The target is a GST N-terminal domain-containing protein.

Target sequence: MGRSTEMVLYQAEWCSYCARVRKKMTDLLLDYKTVNVPYSHAERHEVKAASGQTSIPVLVDGDVVLDDDDDIIPYLERKYGAGAQAAS

Starting antibody Fv, with heavy and light chains each numbered sequentially: VH: EVQLVESGGGLVQPGRSLRLSCTASGFFFSYAQMSWVRQAPGKGLEWVAEIRSEEYNYHTEYAESVKGRFTISRDDSKSIVYLQMNSLRTEDTALYYCTRTSKIDDPEHNIDIPYLVVWGKGTTVTVSS VL: DIQMTQSPSSVSASVGDRVTITCRASQSIINTLNWYQQKPGKAPKLLIYAADILYSGVPSRFSGSGSGTDFTLTISSLQPEDFASYFCQQSFSHPWTFGGGTKVEME

The structures and binding effects described here may be plausible, but all are computed and none is measured.

The first design combines heavy Y31E and heavy D112F, and computed binding goes down sharply. In the starting antibody, heavy Y31 in CDR-H1 rests against target D70 and P74, while heavy D112 in CDR-H3 hydrogen bonds to target Y17. The variant has no reliable pose, so its contacts are unknown. Glutamate may be repelled by target D70, and phenylalanine cannot keep the hydrogen bond. The starting antibody remains the working design.

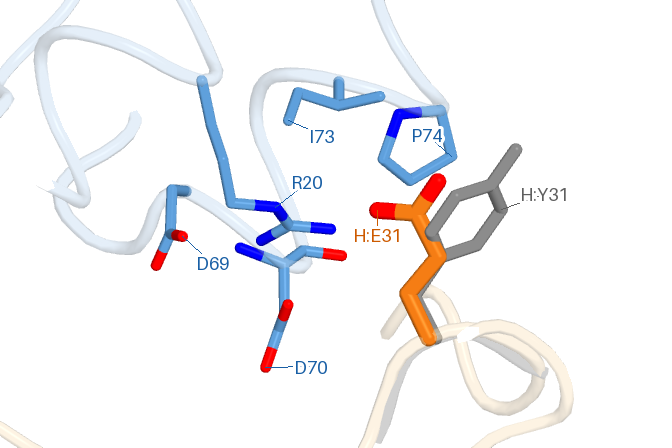
Heavy Y31E laid onto the earlier pose, with the old side chain gray, the new one orange, and target R20, D69, D70, I73 and P74 blue. These views use one predicted model apiece and draw its polar contacts as dashes; only those that persist from model to model count as bonds in the text.

With heavy D105S and heavy E108I, both in CDR-H3, computed binding goes up. Serine gives up the aspartate's hydrogen bonds to target S16 but stays against target Y17. Isoleucine likewise loses a hydrogen bond to target Y39 while still lying against it. Nearby, heavy K103 gains salt bridges to target D68 and D69, though it also approaches the positive target R20. A less acidic loop may suit this acidic surface, but neither substitution can be credited alone. Both enter the working design.

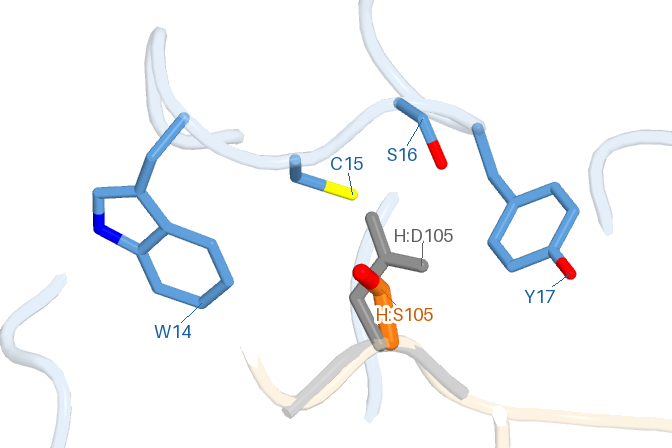
Heavy D105S beside target W14, C15, S16 and Y17.

Pairing heavy R100K with light Y49L sends computed binding far down. Heavy R100 in CDR-H3 forms salt bridges with target D68 and D71, and the framework residue light Y49 hydrogen bonds to target S55. This design cannot be placed on the target with confidence. Lysine keeps the charge but may not span the aspartates as arginine's broad tip does, and leucine has no hydroxyl. Neither is kept.

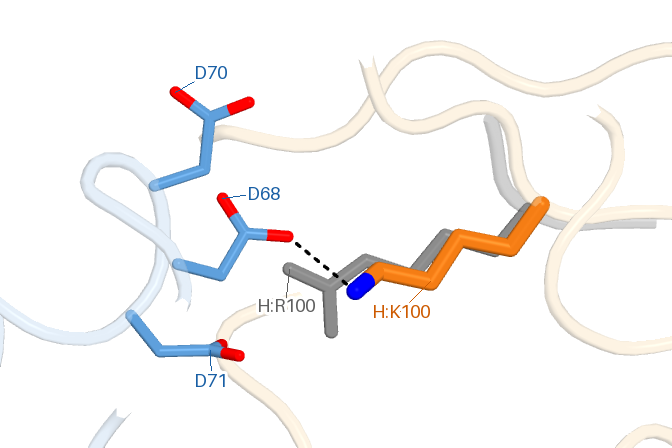
Heavy R100K with target D68, D70 and D71.

Heavy P114F comes alone in CDR-H3, and computed binding rises. The proline has no stable contact with the target, and the phenylalanine only grazes target Y17, while light Y49 loses its hydrogen bond to target S55. These contacts do not explain the gain, which might come from a change in the loop's shape. The working design takes on heavy F114.

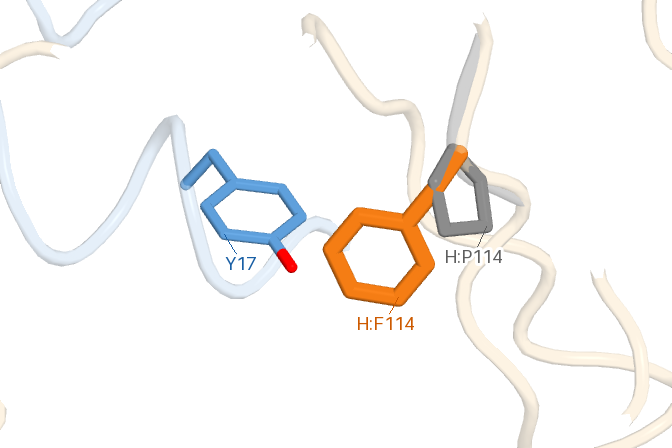
Heavy P114F near target Y17.

The next design carries heavy I104Y and heavy H109I in CDR-H3, and computed binding drops steeply. Heavy I104 only brushes target Y17, H41 and S55, whereas the tyrosine sits against target H41 and hydrogen bonds to it. Heavy position 109 loses a faint contact with target Y39, and light Y49 regains its bond to target S55. The added contacts leave the drop unexplained, and the pair is discarded.

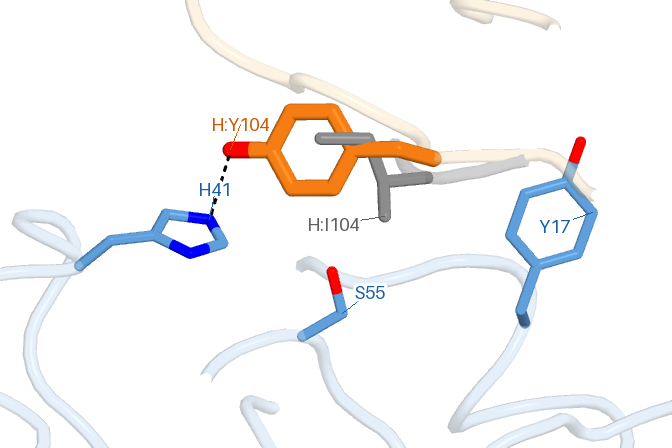
Heavy I104Y among target Y17, H41 and S55.

Heavy Y31I together with heavy S102T takes computed binding down a long way. In the working design, heavy Y31 lies against target D70 and P74, and heavy S102 in CDR-H3 hydrogen bonds to target D68. No dependable pose emerges for the variant. Isoleucine lacks the flat ring, and threonine's extra methyl could crowd the hydrogen bond, so either may be responsible. The working design is unchanged.

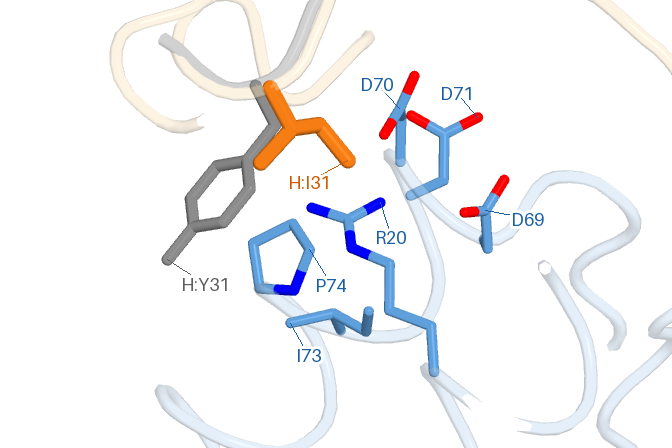
Heavy Y31I laid onto the earlier pose, near target D70, D71, I73 and P74.

Heavy F28Y, in CDR-H1, leaves computed binding about the same. Either ring lies against target P74, Y75 and R78, and the new hydroxyl adds a hydrogen bond to that arginine. Such a bond may gain little if it merely replaces bonds to water. Phenylalanine stays in the working design.

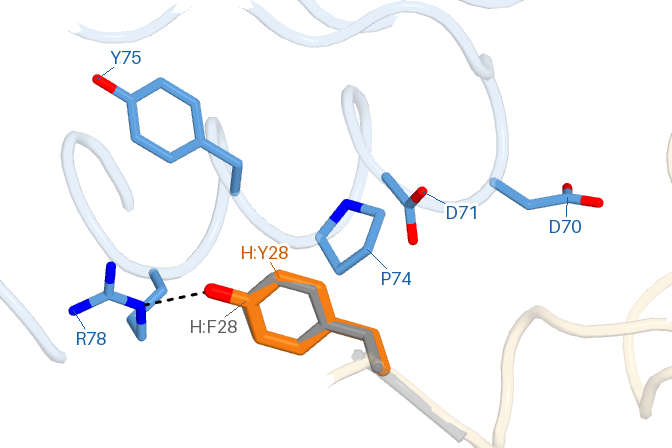
Heavy F28Y with target D70, D71, P74, Y75 and R78.

With heavy S105I, computed binding holds roughly level. Serine contacts target Y17, and the larger isoleucine also reaches target W14 and C15. Elsewhere in the loop, however, heavy D106 loses its packing against target Y39, as does heavy D112 against target Y17. The gains and losses may cancel, and serine is retained.

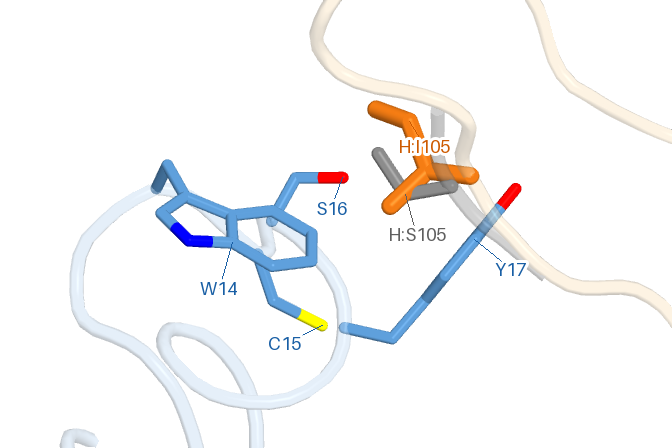
Heavy S105I next to target W14, C15, S16 and Y17.

When heavy Y31N is joined by light S56Y, computed binding goes down heavily. The original tyrosine covers target D70 and P74, and light S56 in CDR-L2 sits against target Q53. The new pose is too uncertain to show what replaces these contacts. Asparagine offers much less nonpolar surface to the proline, and a tyrosine may be too bulky for the serine's place. Neither is carried forward.

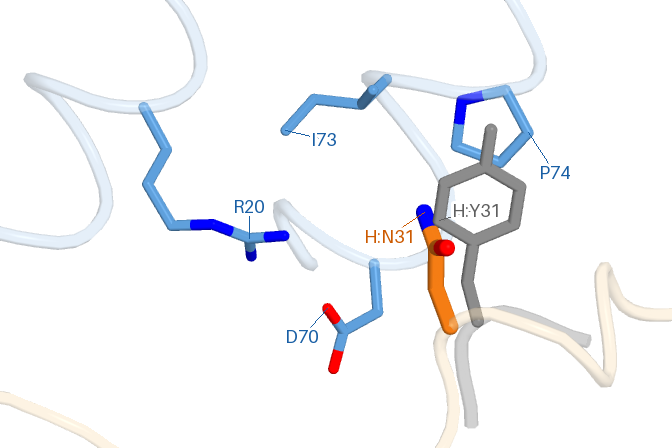
Heavy Y31N with target R20, D70, I73 and P74.

A design with heavy Y31F and heavy D106I shows a large fall in computed binding. Heavy D106 in CDR-H3 both touches target Y39 and hydrogen bonds to it, a bond that an isoleucine side chain cannot make. Phenylalanine preserves the ring that meets target D70 and P74 and removes only the hydroxyl. With no trustworthy pose and both changes made together, the importance of that hydroxyl stays open. Both are dropped.

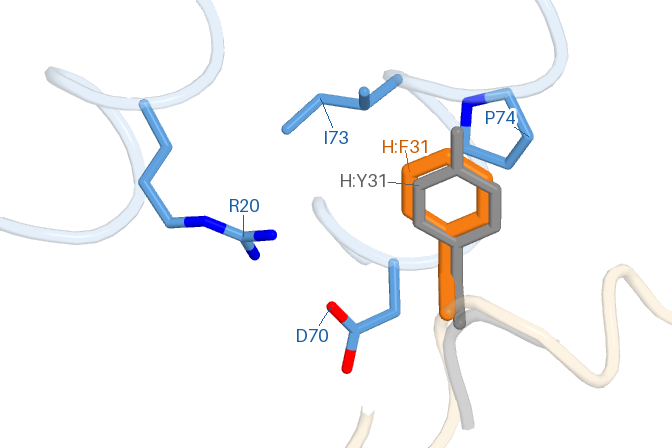
Heavy Y31F near target R20, D70, I73 and P74.

Heavy Y31L plus heavy F114W brings computed binding down markedly. Leucine is hydrophobic but may not match the tyrosine's flat fit against target D70 and P74. Tryptophan enlarges a side chain that only skims target Y17 and could disturb CDR-H3. Both ideas are tentative because the variant's placement is unresolved, and the working design stands.

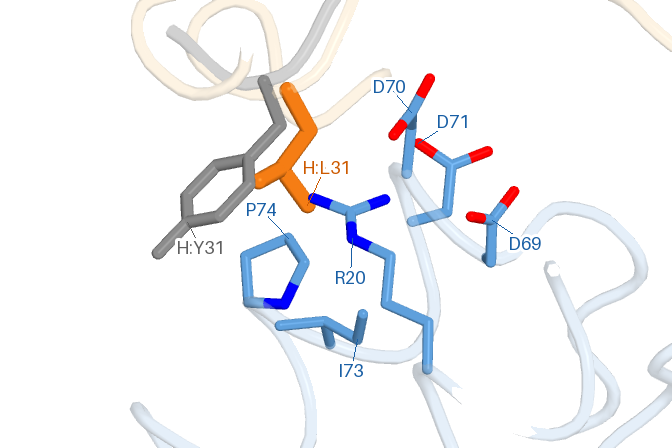
Heavy Y31L laid onto the earlier pose, beside target D70, D71, I73 and P74.

For heavy F28L with heavy D106N, computed binding is far lower. Leucine keeps the contacts with target P74 and R78 but no longer reaches target Y75. Asparagine, though close to aspartate in shape, loses both the hydrogen bond and the packing at target Y39. Heavy S105 picks up a contact with target C15. Releasing target Y39 is a plausible cause, although the lost ring may also matter. Neither substitution is adopted.

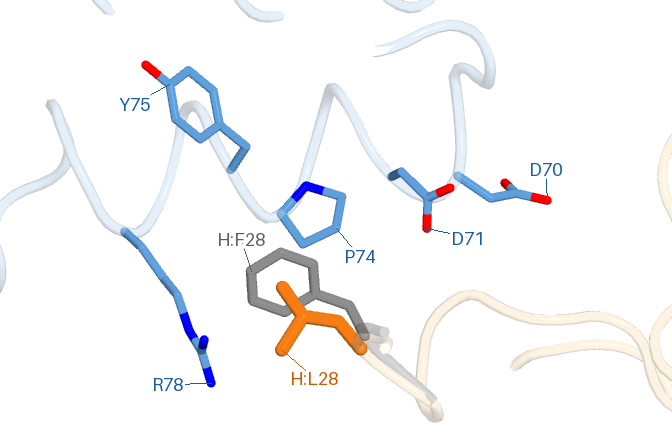
Heavy F28L with target D70, D71, P74, Y75 and R78.

Combining heavy D112I and light I53G drives computed binding down sharply. The new isoleucine still lies against target Y17 but cannot hydrogen bond to it. In CDR-L2, light I53 rests on target H41, whereas glycine makes only glancing contact with target H41 and T54. The design thus gives up a polar bond and a packing surface, either of which could be costly, and it is set aside.

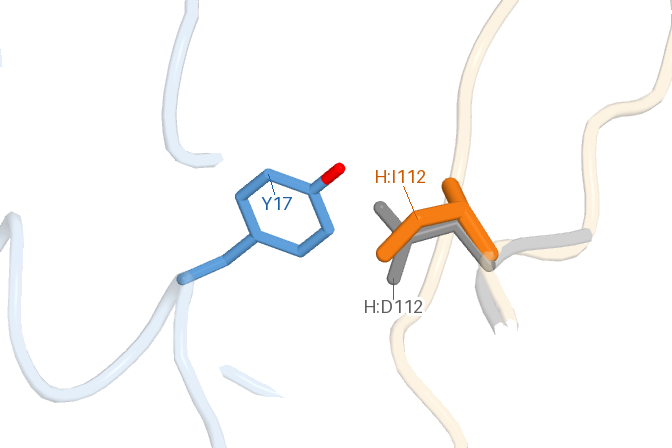
Heavy D112I beside target Y17.

Heavy Y31M comes with heavy P107Q, and computed binding falls a great deal. Heavy P107 in CDR-H3 nestles against target W14 and Y39, aromatic partners that suit a proline ring. Glutamine is polar and flexible, and methionine substitutes a flexible chain for the ring on target D70 and P74. Both sites may fit less snugly, but there is no reliable pose to confirm it. The working design keeps both original residues.

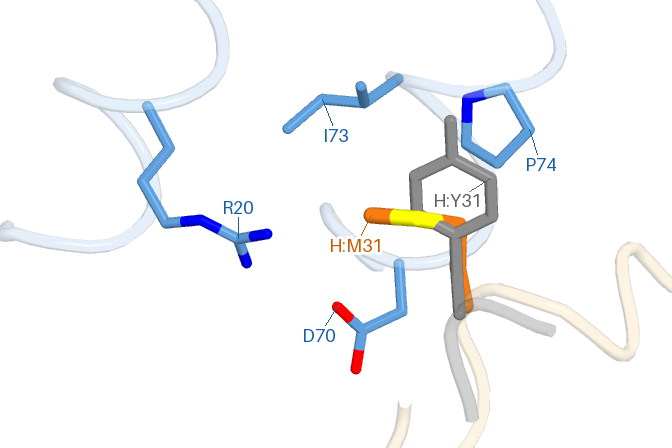
Heavy Y31M with target R20, D70, I73 and P74.

With heavy F29L in CDR-H1 and heavy E54K in CDR-H2, computed binding goes up. Neither position touches the target consistently before or after, and heavy F28 loses its contact with target Y75, so the contacts do not account for the rise. Leucine may adjust how its loop sits, or the charge reversal may suit the target's acidic patch from a distance. Both join the working design.

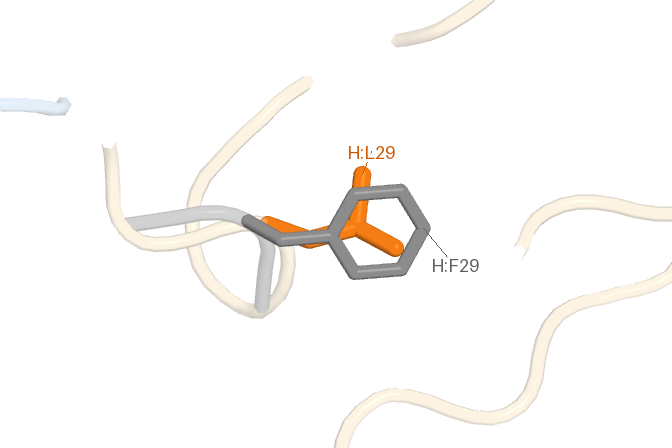
Heavy F29L, with no target residue close enough to be drawn.

Heavy E55W and light Y49N together lower computed binding greatly. Heavy E55 in CDR-H2 forms a salt bridge with target R20, which the uncharged tryptophan only brushes. Light Y49 skims target H41, Q53, T54 and S55, and the shorter asparagine makes no lasting contact. The salt bridge is the more obvious loss, though the tyrosine may also support nearby loops. The pair is not kept.

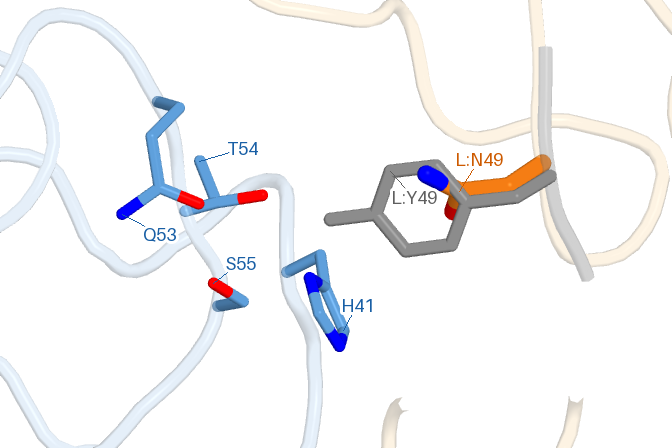
Light Y49N near target H41, Q53, T54 and S55.

In the design with heavy R100K and heavy S105G, computed binding goes down by a wide margin. Lysine keeps the salt bridge to target D71 but loses the one to target D68, and glycine scarcely reaches target Y17. Light Y49 recovers its hydrogen bond to target S55. The result fits the idea that arginine is needed to span the aspartates, although lysine is never tested alone. The working design stays as it is.

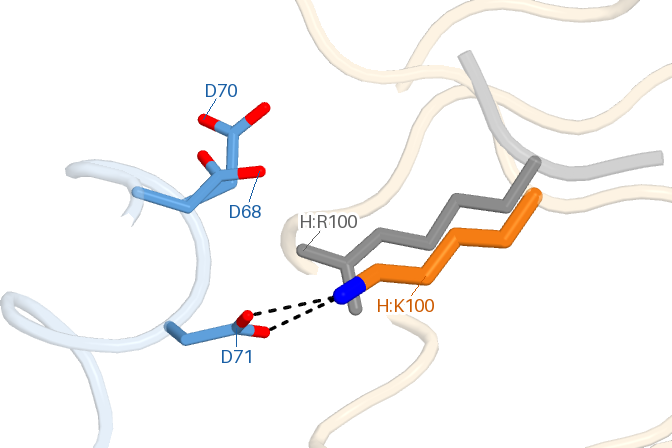
Heavy R100K beside target D68, D70 and D71.

The best design overall carries heavy F29L, E54K, D105S, E108I and P114F. Its computed binding is far above that of the starting antibody, and its interface is predicted with confidence.

Final sequence: VH: EVQLVESGGGLVQPGRSLRLSCTASGFFLSYAQMSWVRQAPGKGLEWVAEIRSKEYNYHTEYAESVKGRFTISRDDSKSIVYLQMNSLRTEDTALYYCTRTSKISDPIHNIDIFYLVVWGKGTTVTVSS VL: DIQMTQSPSSVSASVGDRVTITCRASQSIINTLNWYQQKPGKAPKLLIYAADILYSGVPSRFSGSGSGTDFTLTISSLQPEDFASYFCQQSFSHPWTFGGGTKVEME

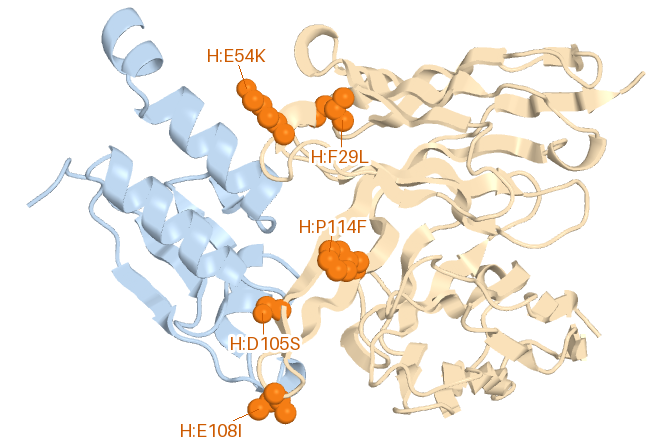
The whole final complex, with the target pale blue, the binder pale orange and the side chains that differ from the start as orange spheres.

The predictions favor a binder that meets the target's acidic stretch, D68 to D71, with positive charge and hydrogen bond donors. Heavy R100 bridges target D68 and D71, heavy K103 pairs with target D68, D69 and D70, and the small heavy S102 bonds to target D68. Along the adjoining helix they favor aromatic rings, with heavy Y31 against target D70, I73 and P74, and phenylalanine or tyrosine at heavy 28 against target P74 and R78.

Acidic residues appear worth keeping at heavy E55, opposite target R20, and at heavy D106 and D112, which hydrogen bond to target Y39 and Y17 respectively. Nonpolar packing comes from heavy P107 on target W14 and Y39, heavy I108 on target Y39, and light I53 on target H41. Heavy 105 accepts serine or isoleucine. Positions with little or no contact also count, since phenylalanine is favored over proline at heavy 114, and heavy L29 and K54 are favored as a pair.

The predictions argue against replacing heavy Y31, R100 or P107, neutralizing heavy E55, D106 or D112, and shrinking light Y49 or I53, though each of these warnings rests on paired substitutions. They also give no reason to chase hydrogen bonds for their own sake, because designs that add one to target H41, S55 or R78 show no rise in computed binding.